A nanobody against the lumazine-binding protein of Rheinheimera

The binder covers a surface of the Rheinheimera lumazine-binding protein where a helix lies beside a β-strand. The helical side is largely polar, with glutamines and acidic residues, while the strand offers backbone hydrogen-bonding groups among aromatic, aliphatic and charged side chains. All structures and outcomes described here are computed, and none has been tested in the laboratory.

Target sequence: MKSFVLSVALLFAFNSVPAKAQSTDAELVQQVIQSAYIDGFANLVDISAMERGFHPSFEVLRLKDGNVEKTPIAHWIAGAKKRVENAAGAAPQIIYTGKYLQLDVTGSVAVSKLEVYKSDKLAYTDYLSLYKFDEGWRIVSKVSHSH

Starting nanobody, numbered sequentially along its chain: QVQLQESGGGLVQAGGSLRLSCAASERDLGITAMGWFRQGPGKEREFAAAINFIGGITYYADSVKGRFTISRDNDKNTVYLQMNSLKPDDTAVYYCAATGWYLRGSNFTLSKMDYWGQGTQVTVSS

The predicted pose of the binder on its target:
């Protein structure tokens, strides 16, 4: 004979819903990369995020014919603004996606490796470096391989 | 390479509850989201729930909304699936999955998952 007492702990422990988890530095770094680089620069969904997430000293460093060519963030921002202007109010097409492969965080320094896909085709493998400033994490350099 | 280990499956009567856990062997090497897929008898594996670590945003399949809750331990590589008001149709093997892709909404597809657990059986009797 099984007596079951239905303990009515239907106290939906809604109050046991976990408090909002605080983001780790790794998650914050990924959020900066996603918003500033992928959503902002690549897909043009949030260009203002570029100014928040890239440090003013940011440069893309490209290897060409044995030399390093540098592109400062101002050129990327100007190019993004021109592309938005040329779109004449059309909604941005979201064609770039990121796949995050590696992330190392030590204190206020981070390095992220990611793949950037254009319409499901691998376009770039990027290595991004970041510092944590008083205002938050910001991207300070990028080196890349074009596929 | 990340290894995922599920626990918490079993037998339960309809209307009952179960809580699944999935622990990842490594915390942070490119994983942006973890979640659960399920495969019922004679069916294809389908999305059930996921949590995006960026912002803590959760996603649910329509078939489980309001009954299932995904959550994550702060500071741990563990996600949980609280399954309430279980129905016989919830009977399935539940697979934990993880991805380095930054995904939203319906983009939680089989092909976008980088790591899979071995699965845990959930059986809901009527």
């Amino acid at each position: 004979m099984k007596s079951f007492v239905l303990s009515v702990a239907l106290l939906f422990a809604f109050n046991s819903v976990p408090a909002k988890a605080q983001s780790t530095d790794a998650e914050l770094v990924q959020q900066v990369i996603q918003s500033a680089y992928i959503d902002g620069f690549a897909n043009l969904v949030d260009i203002s995020a570029m100014e928040r997430g890239f440090h003013p000293s940011f440069e893309v460093l490209r290897l060409k014919d044995g030399n390093v060519e540098k592109t400062p963030i101002a050129h990327w921002i100007a190019g993004a603004k021109k592309r938005v202007e040329n779109a004449a109010g059309a909604a941005p097409q979201i064609i770039y996606t990121g796949k995050y492969l590696q992330l190392d965080v030590t204190g206020s320094v981070a390095v992220s490796k990611l793949e950037v896909y254009k319409s499901d085709k691998l376009a770039y493998t990027d290595y991004l470096s970041l510092y944590k400033f008083d205002e938050g994490w910001r991207i300070v350099s990028k080196v890349s391989h074009s596929h | 390479q990340v290894q995922l280990q599920e626990s918490g499956g079993g037998l339960v009567q309809a209307g009952g509850s179960l809580r699944l856990s999935c622990a990842a062997s490594e915390r942070d090497l490119g994983i942006t989201a973890m979640g659960w897929f399920r495969q019922g008898p004679g069916k294809e594996r389908e999305f059930a729930a996921a949590i995006n670590f960026i912002g803590g945003i959760t996603y649910y399949a329509d078939s489980v909304k309001g009954r299932f809750t995904i959550s994550r331990d702060n500071d741990k590589n563990t996600v949980y699936l609280q399954m309430n008001s279980l129905k016989p149709d919830d009977t399935a093997v539940y697979y934990c999955a993880a991805t380095g892709w930054y995904l939203r909404g319906s983009n939680f597809t089989l092909s976008k998952m980088d790591y899979w657990g071995q699965g845990t059986q959930v059986t809901v009797s009527s």

In the starting complex, the binder's CDR3 pairs with the strand, Gly100 and Tyr102 making backbone hydrogen bonds to target Tyr100 and Gly98. Binder Arg72, Arg104, Lys112 and Asp114 form salt bridges with target Glu27, Asp39, Asp120 and Lys99, respectively. Each mutant is made from and compared with the reference, the best design so far, which begins as this nanobody.

The first mutant has leucine in place of Gly30, glutamine in place of Ile31, threonine in place of Gly100 and asparagine in place of Lys112. Computed binding goes down sharply. In the reference, Gly30 and Ile31 only graze the target, while Gly100 pairs with the strand and Lys112 with target Asp120. The mutant has no reliable docked structure, and the loss cannot be assigned to any one mutation.

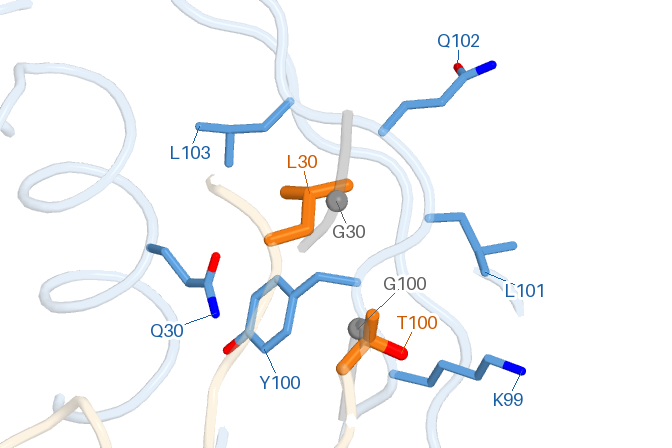
Leucine for Gly30 and threonine for Gly100 near target Gln30 and Lys99 to Leu103, with old side chains gray, new ones orange and target residues blue. Dashes in these pictures mark polar contacts in a single prediction; some don't hold up in repeat predictions, and the text doesn't count them.

Arginine in place of Trp101 is computed to be strongly unfavorable. The tryptophan rests against target Thr97, Lys99 and Tyr117, and with arginine the binder finds no definite placement. The site probably needs the broad ring, and a positive charge beside Lys99 may add to the cost.

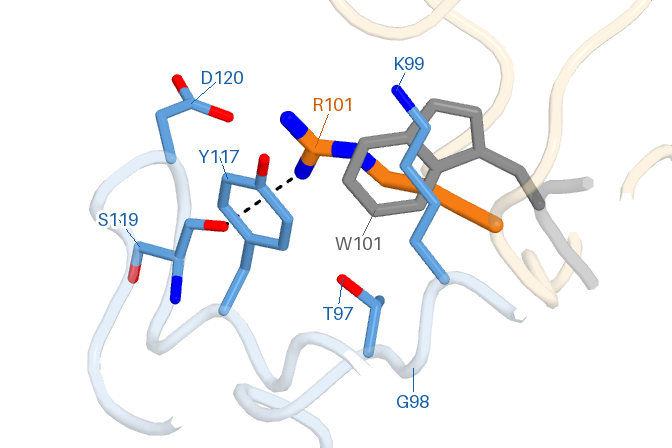
Arginine for Trp101, with target Thr97, Lys99, Tyr117 and their neighbors.

With isoleucine in place of Leu29, predicted binding is essentially unchanged. A glancing contact with target Leu103 becomes an equally light one with Tyr100, Leu101 and Gln102. The reference keeps its leucine.

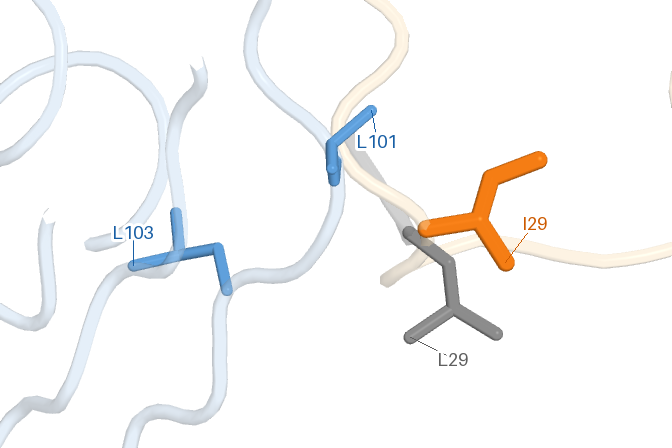
Isoleucine for Leu29, beside target Leu101 and Leu103.

Lysine in place of Leu29 is computed to be favorable. Like isoleucine, it trades the touch on target Leu103 for a brush with Tyr100 through Gln102, and binder Trp101 loses its packing on target Thr97. These contacts do not explain the gain. The mutant becomes the reference, in which binder Arg27 forms a salt bridge with target Glu27 and the Gly30 backbone hydrogen-bonds to target Gln30.

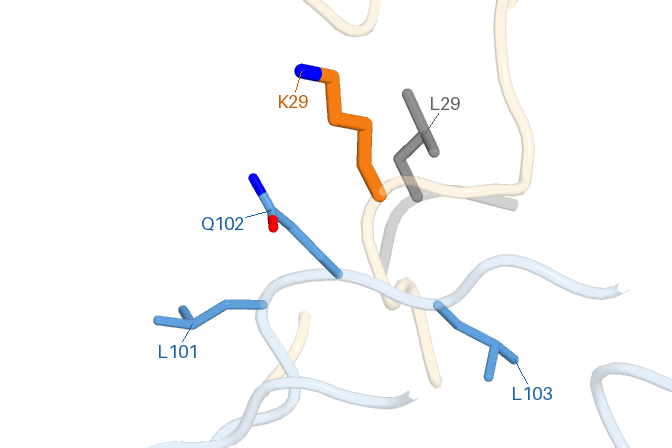
Lysine for Leu29, beside target Leu101, Gln102 and Leu103.

The next mutant carries lysine in place of Arg27, tyrosine in place of Phe53 and serine in place of Gly100. Predicted binding is reduced. Tyr53 lies against target Glu27 as phenylalanine did, and Ser100 keeps the strand pairing while adding contact with target Lys99 and a hydrogen bond to the Tyr100 backbone. Lys27, however, makes no lasting contact despite keeping the charge, so the lost salt bridge is a possible cause.

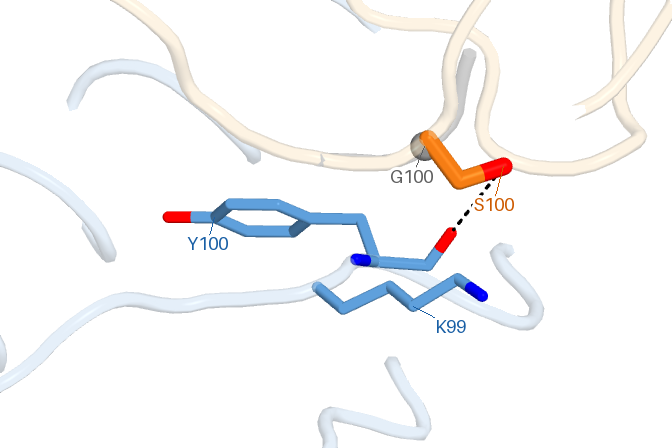
Serine for Gly100, with target Lys99 and Tyr100.

With tryptophan in place of Arg27, alanine in place of Gly100 and tyrosine in place of Arg104, computed binding goes down steeply. The arginines had paired with target Glu27 and Asp39, and the mutant has no dependable bound structure. Removing both charges may be costly, but the three mutations cannot be judged separately.

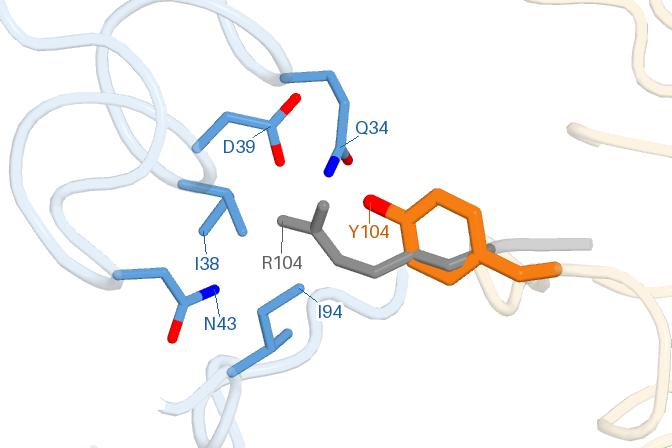
Tyrosine for Arg104, among target Gln34, Ile38, Asp39, Asn43 and Ile94.

Combining isoleucine in place of Gly30, tyrosine in place of Phe53 and histidine in place of Tyr102 is computed to be unfavorable. Ile30 lies along target Tyr100 through Leu103 but gives up the hydrogen bond to Gln30, and Tyr53 only skims target Glu27. His102 retains the contacts with target Gln34 and Gly98 and also reaches Tyr100, while binder Lys112 gains a salt bridge to Asp120. Added contacts alone do not ensure a better prediction.

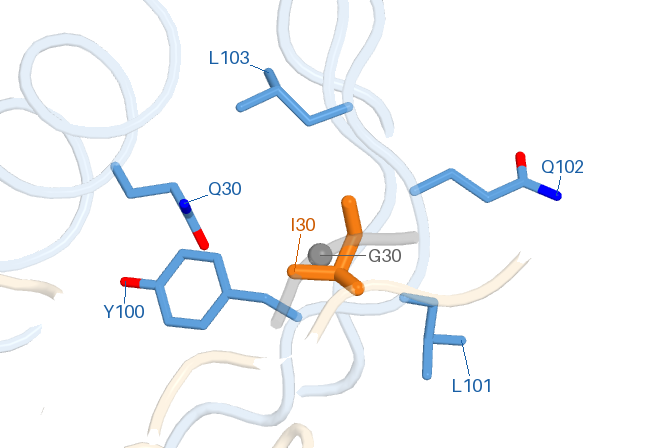
Isoleucine for Gly30, with target Gln30 and Tyr100 to Leu103.

Predicted binding is reduced by threonine in place of Gly30. Packing on target Tyr100, Leu101 and Gln102 replaces the glycine's hydrogen bond to Gln30. The binder shifts, bringing its Lys29 against target Ala26 and Leu103 and into a backbone hydrogen bond with Gln30. Threonine, like isoleucine, branches at the β-carbon, a shape that may fit poorly here.

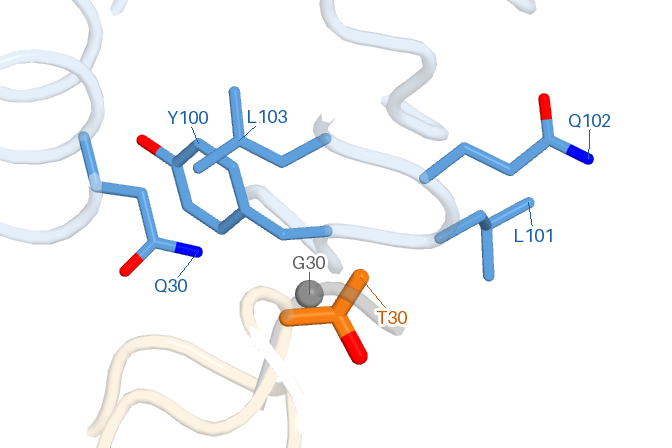
Threonine for Gly30, with target Gln30 and Tyr100 to Leu103.

Serine in place of Ile54 makes computed binding go down. The isoleucine packs against Gln30 and Gln31 of the target helix, whereas serine hardly reaches Glu27 and Gln31. Although binder Thr32 now meets target Gln30, the result suggests that this polar helix still needs nonpolar bulk against it.

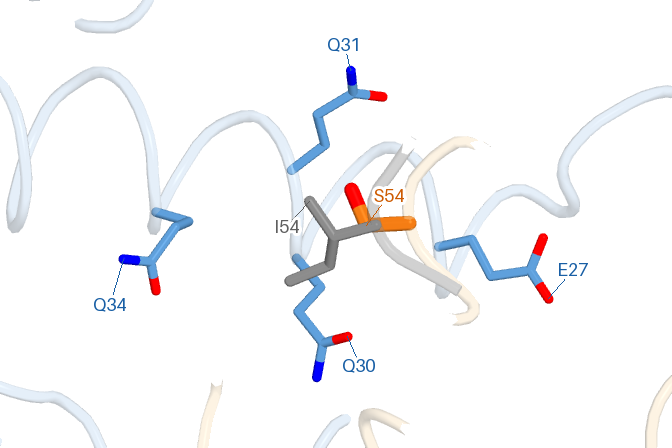
Serine for Ile54, facing target Glu27, Gln30, Gln31 and Gln34.

Another mutant has tyrosine in place of Arg27, alanine in place of Gly30 and isoleucine in place of Phe53. It is computed to be unfavorable. Ala30 exchanges the bond to target Gln30 for packing on Tyr100 through Gln102 and a backbone hydrogen bond with Leu101, and Ile53 stays against target Glu27. Tyr27 has no stable partner, so the missing salt bridge may again contribute.

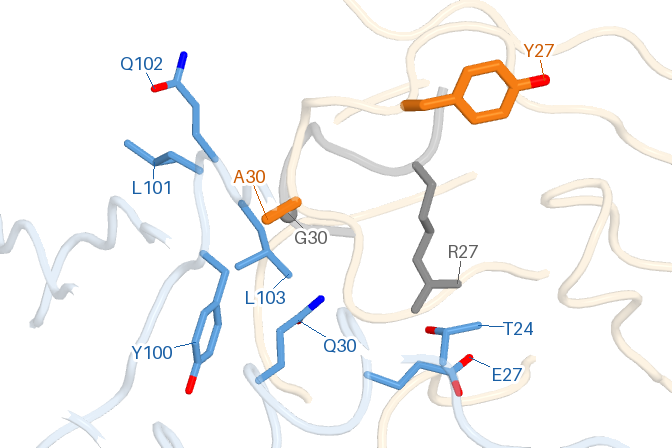
Alanine for Gly30 and tyrosine for Arg27, with target Glu27, Gln30 and Tyr100 to Leu103.

With valine in place of Lys29, serine in place of Gly30 and leucine in place of both Ile54 and Gly100, predicted binding is improved. Val29 settles on target Ala26 and Leu103, a nonpolar patch that suits it. Ser30 hydrogen-bonds to the backbone of target Leu101 and Gln102, replacing glycine's bond to Gln30. Leu54 preserves the helix packing, Leu100 adds contact with target Lys99 while keeping the strand pairing, and Trp101 regains target Thr97. The credit belongs to the set, and all four mutations pass into the new reference.

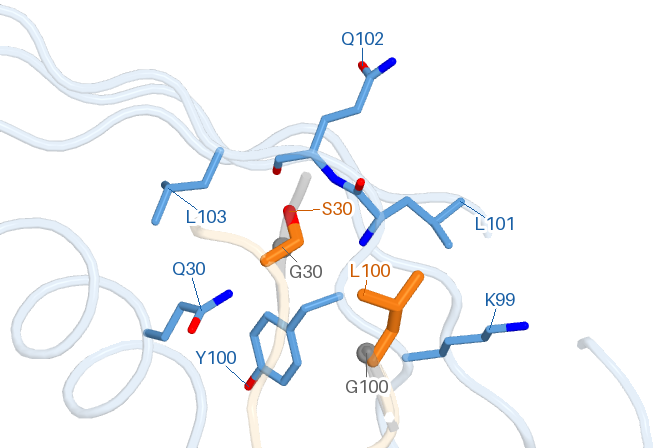
Serine for Gly30 and leucine for Gly100, with target Gln30 and Lys99 to Leu103.

The following mutant has asparagine in place of Ser30, methionine in place of Thr32 and tyrosine in place of Arg104. Computed binding goes up. Asn30 links helix and strand, hydrogen-bonding to target Gln30 and the Leu101 backbone while packing on Tyr100 through Gln102. The longer Met32 reaches target Gln30 as well as Tyr100, and Leu54 now also meets target Gln34. Tyr104 replaces the Asp39 salt bridge with hydrogen bonds to target Gln34 and Asp39 and packing on Ile94. This mutant becomes the reference. Tyr104 also appeared in a much poorer mutant, which shows how little a combination says about any one member.

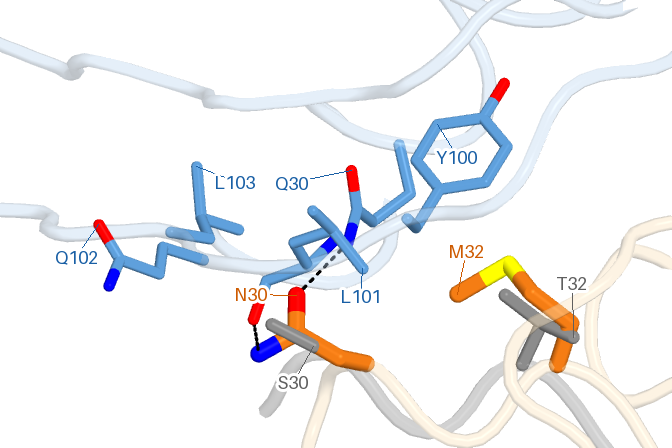
Asparagine for Ser30 and methionine for Thr32, with target Gln30 and Tyr100 to Leu103.

Glycine in place of Met32 is computed to be highly unfavorable. The packing on target Gln30 and Tyr100 has no side chain left to supply it, and no convincing complex emerges. Threonine and methionine both touch Tyr100, so filling this space appears important, though glycine may also loosen the loop.

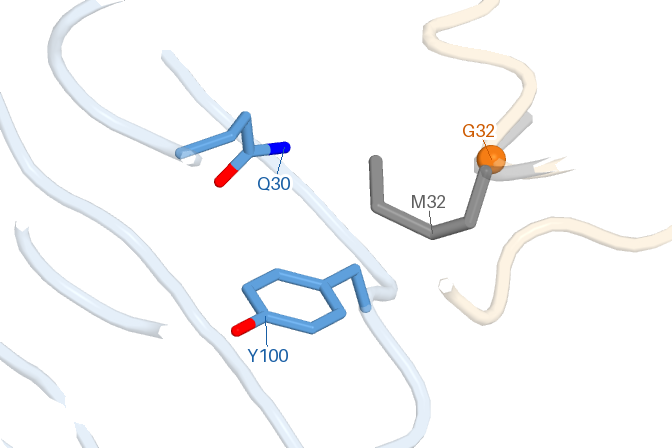
Glycine for Met32, overlaid on the reference pose, with target Gln30 and Tyr100.

With leucine in place of Arg27, phenylalanine in place of Asn30, glutamate in place of Leu100 and tyrosine in place of Asp114, predicted binding is greatly reduced. Arg27 no longer has a steady partner in this reference, but Asn30 bonds to helix and strand, and Leu100 and Asp114 both engage target Lys99. The mutant cannot be placed reliably, and the loss of the asparagine or aspartate side chain are plausible causes.

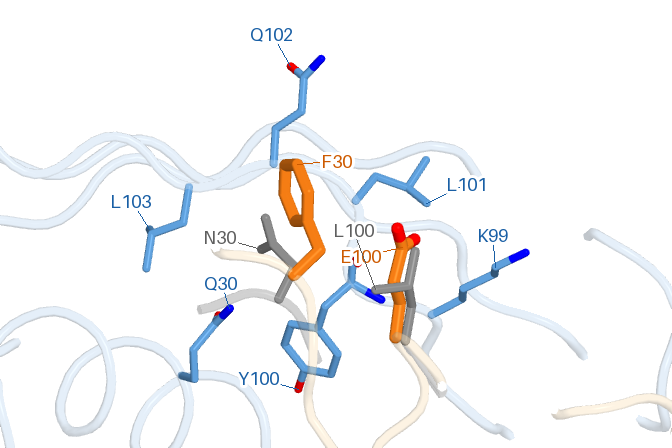
Phenylalanine for Asn30 and glutamate for Leu100, overlaid on the reference pose, with target Gln30 and Lys99 to Leu103.

A further mutant has phenylalanine in place of Val29, arginine in place of Leu54, tryptophan in place of Tyr102 and glycine in place of Tyr104. Computed binding goes far down. In the reference, Val29 covers target Ala26 and Leu103, and the other three residues converge on target Gln34. The mutant's placement is uncertain; larger side chains may crowd these sites, while glycine cannot supply the tyrosine's hydrogen bonds.

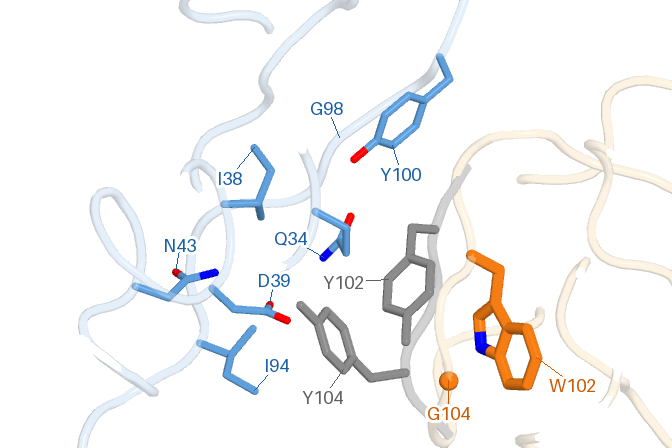
Glycine for Tyr104 and tryptophan for Tyr102, overlaid on the reference pose, with target Gln34, Asp39, Ile94 and Gly98.

The best design is therefore the reference carrying Val29, Asn30, Met32, Leu54, Leu100 and Tyr104. Its interface is modelled with confidence, and its predicted binding is greatly improved over the start.

Final sequence: QVQLQESGGGLVQAGGSLRLSCAASERDVNIMAMGWFRQGPGKEREFAAAINFLGGITYYADSVKGRFTISRDNDKNTVYLQMNSLKPDDTAVYYCAATLWYLYGSNFTLSKMDYWGQGTQVTVSS

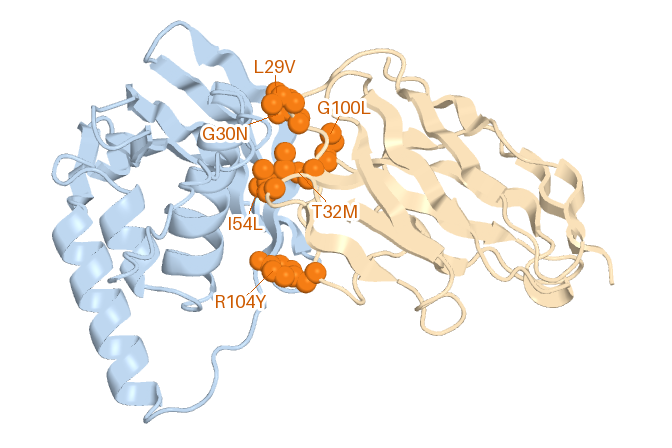
The final complex, with the target pale blue, the binder pale orange and side chains that differ from the start as orange spheres.

Against this target, the predictions favor a CDR3 that pairs with the strand through binder positions 100 and 102. Single mutations support tryptophan at 101, a side chain at 32 that reaches target Tyr100, and an aliphatic residue at 54 against the helix glutamines. Evidence from combinations favors valine at 29, a small hydrogen-bonding residue such as serine or asparagine at 30, leucine at 100, and tyrosine at 104 near target Gln34, Asp39 and Ile94. The best design also retains the salt bridges from binder Arg72, Lys112 and Asp114. The predictions disfavor arginine at 101, glycine at 32, serine at 54 and threonine at 30, and, less certainly, bulky nonpolar residues at 30.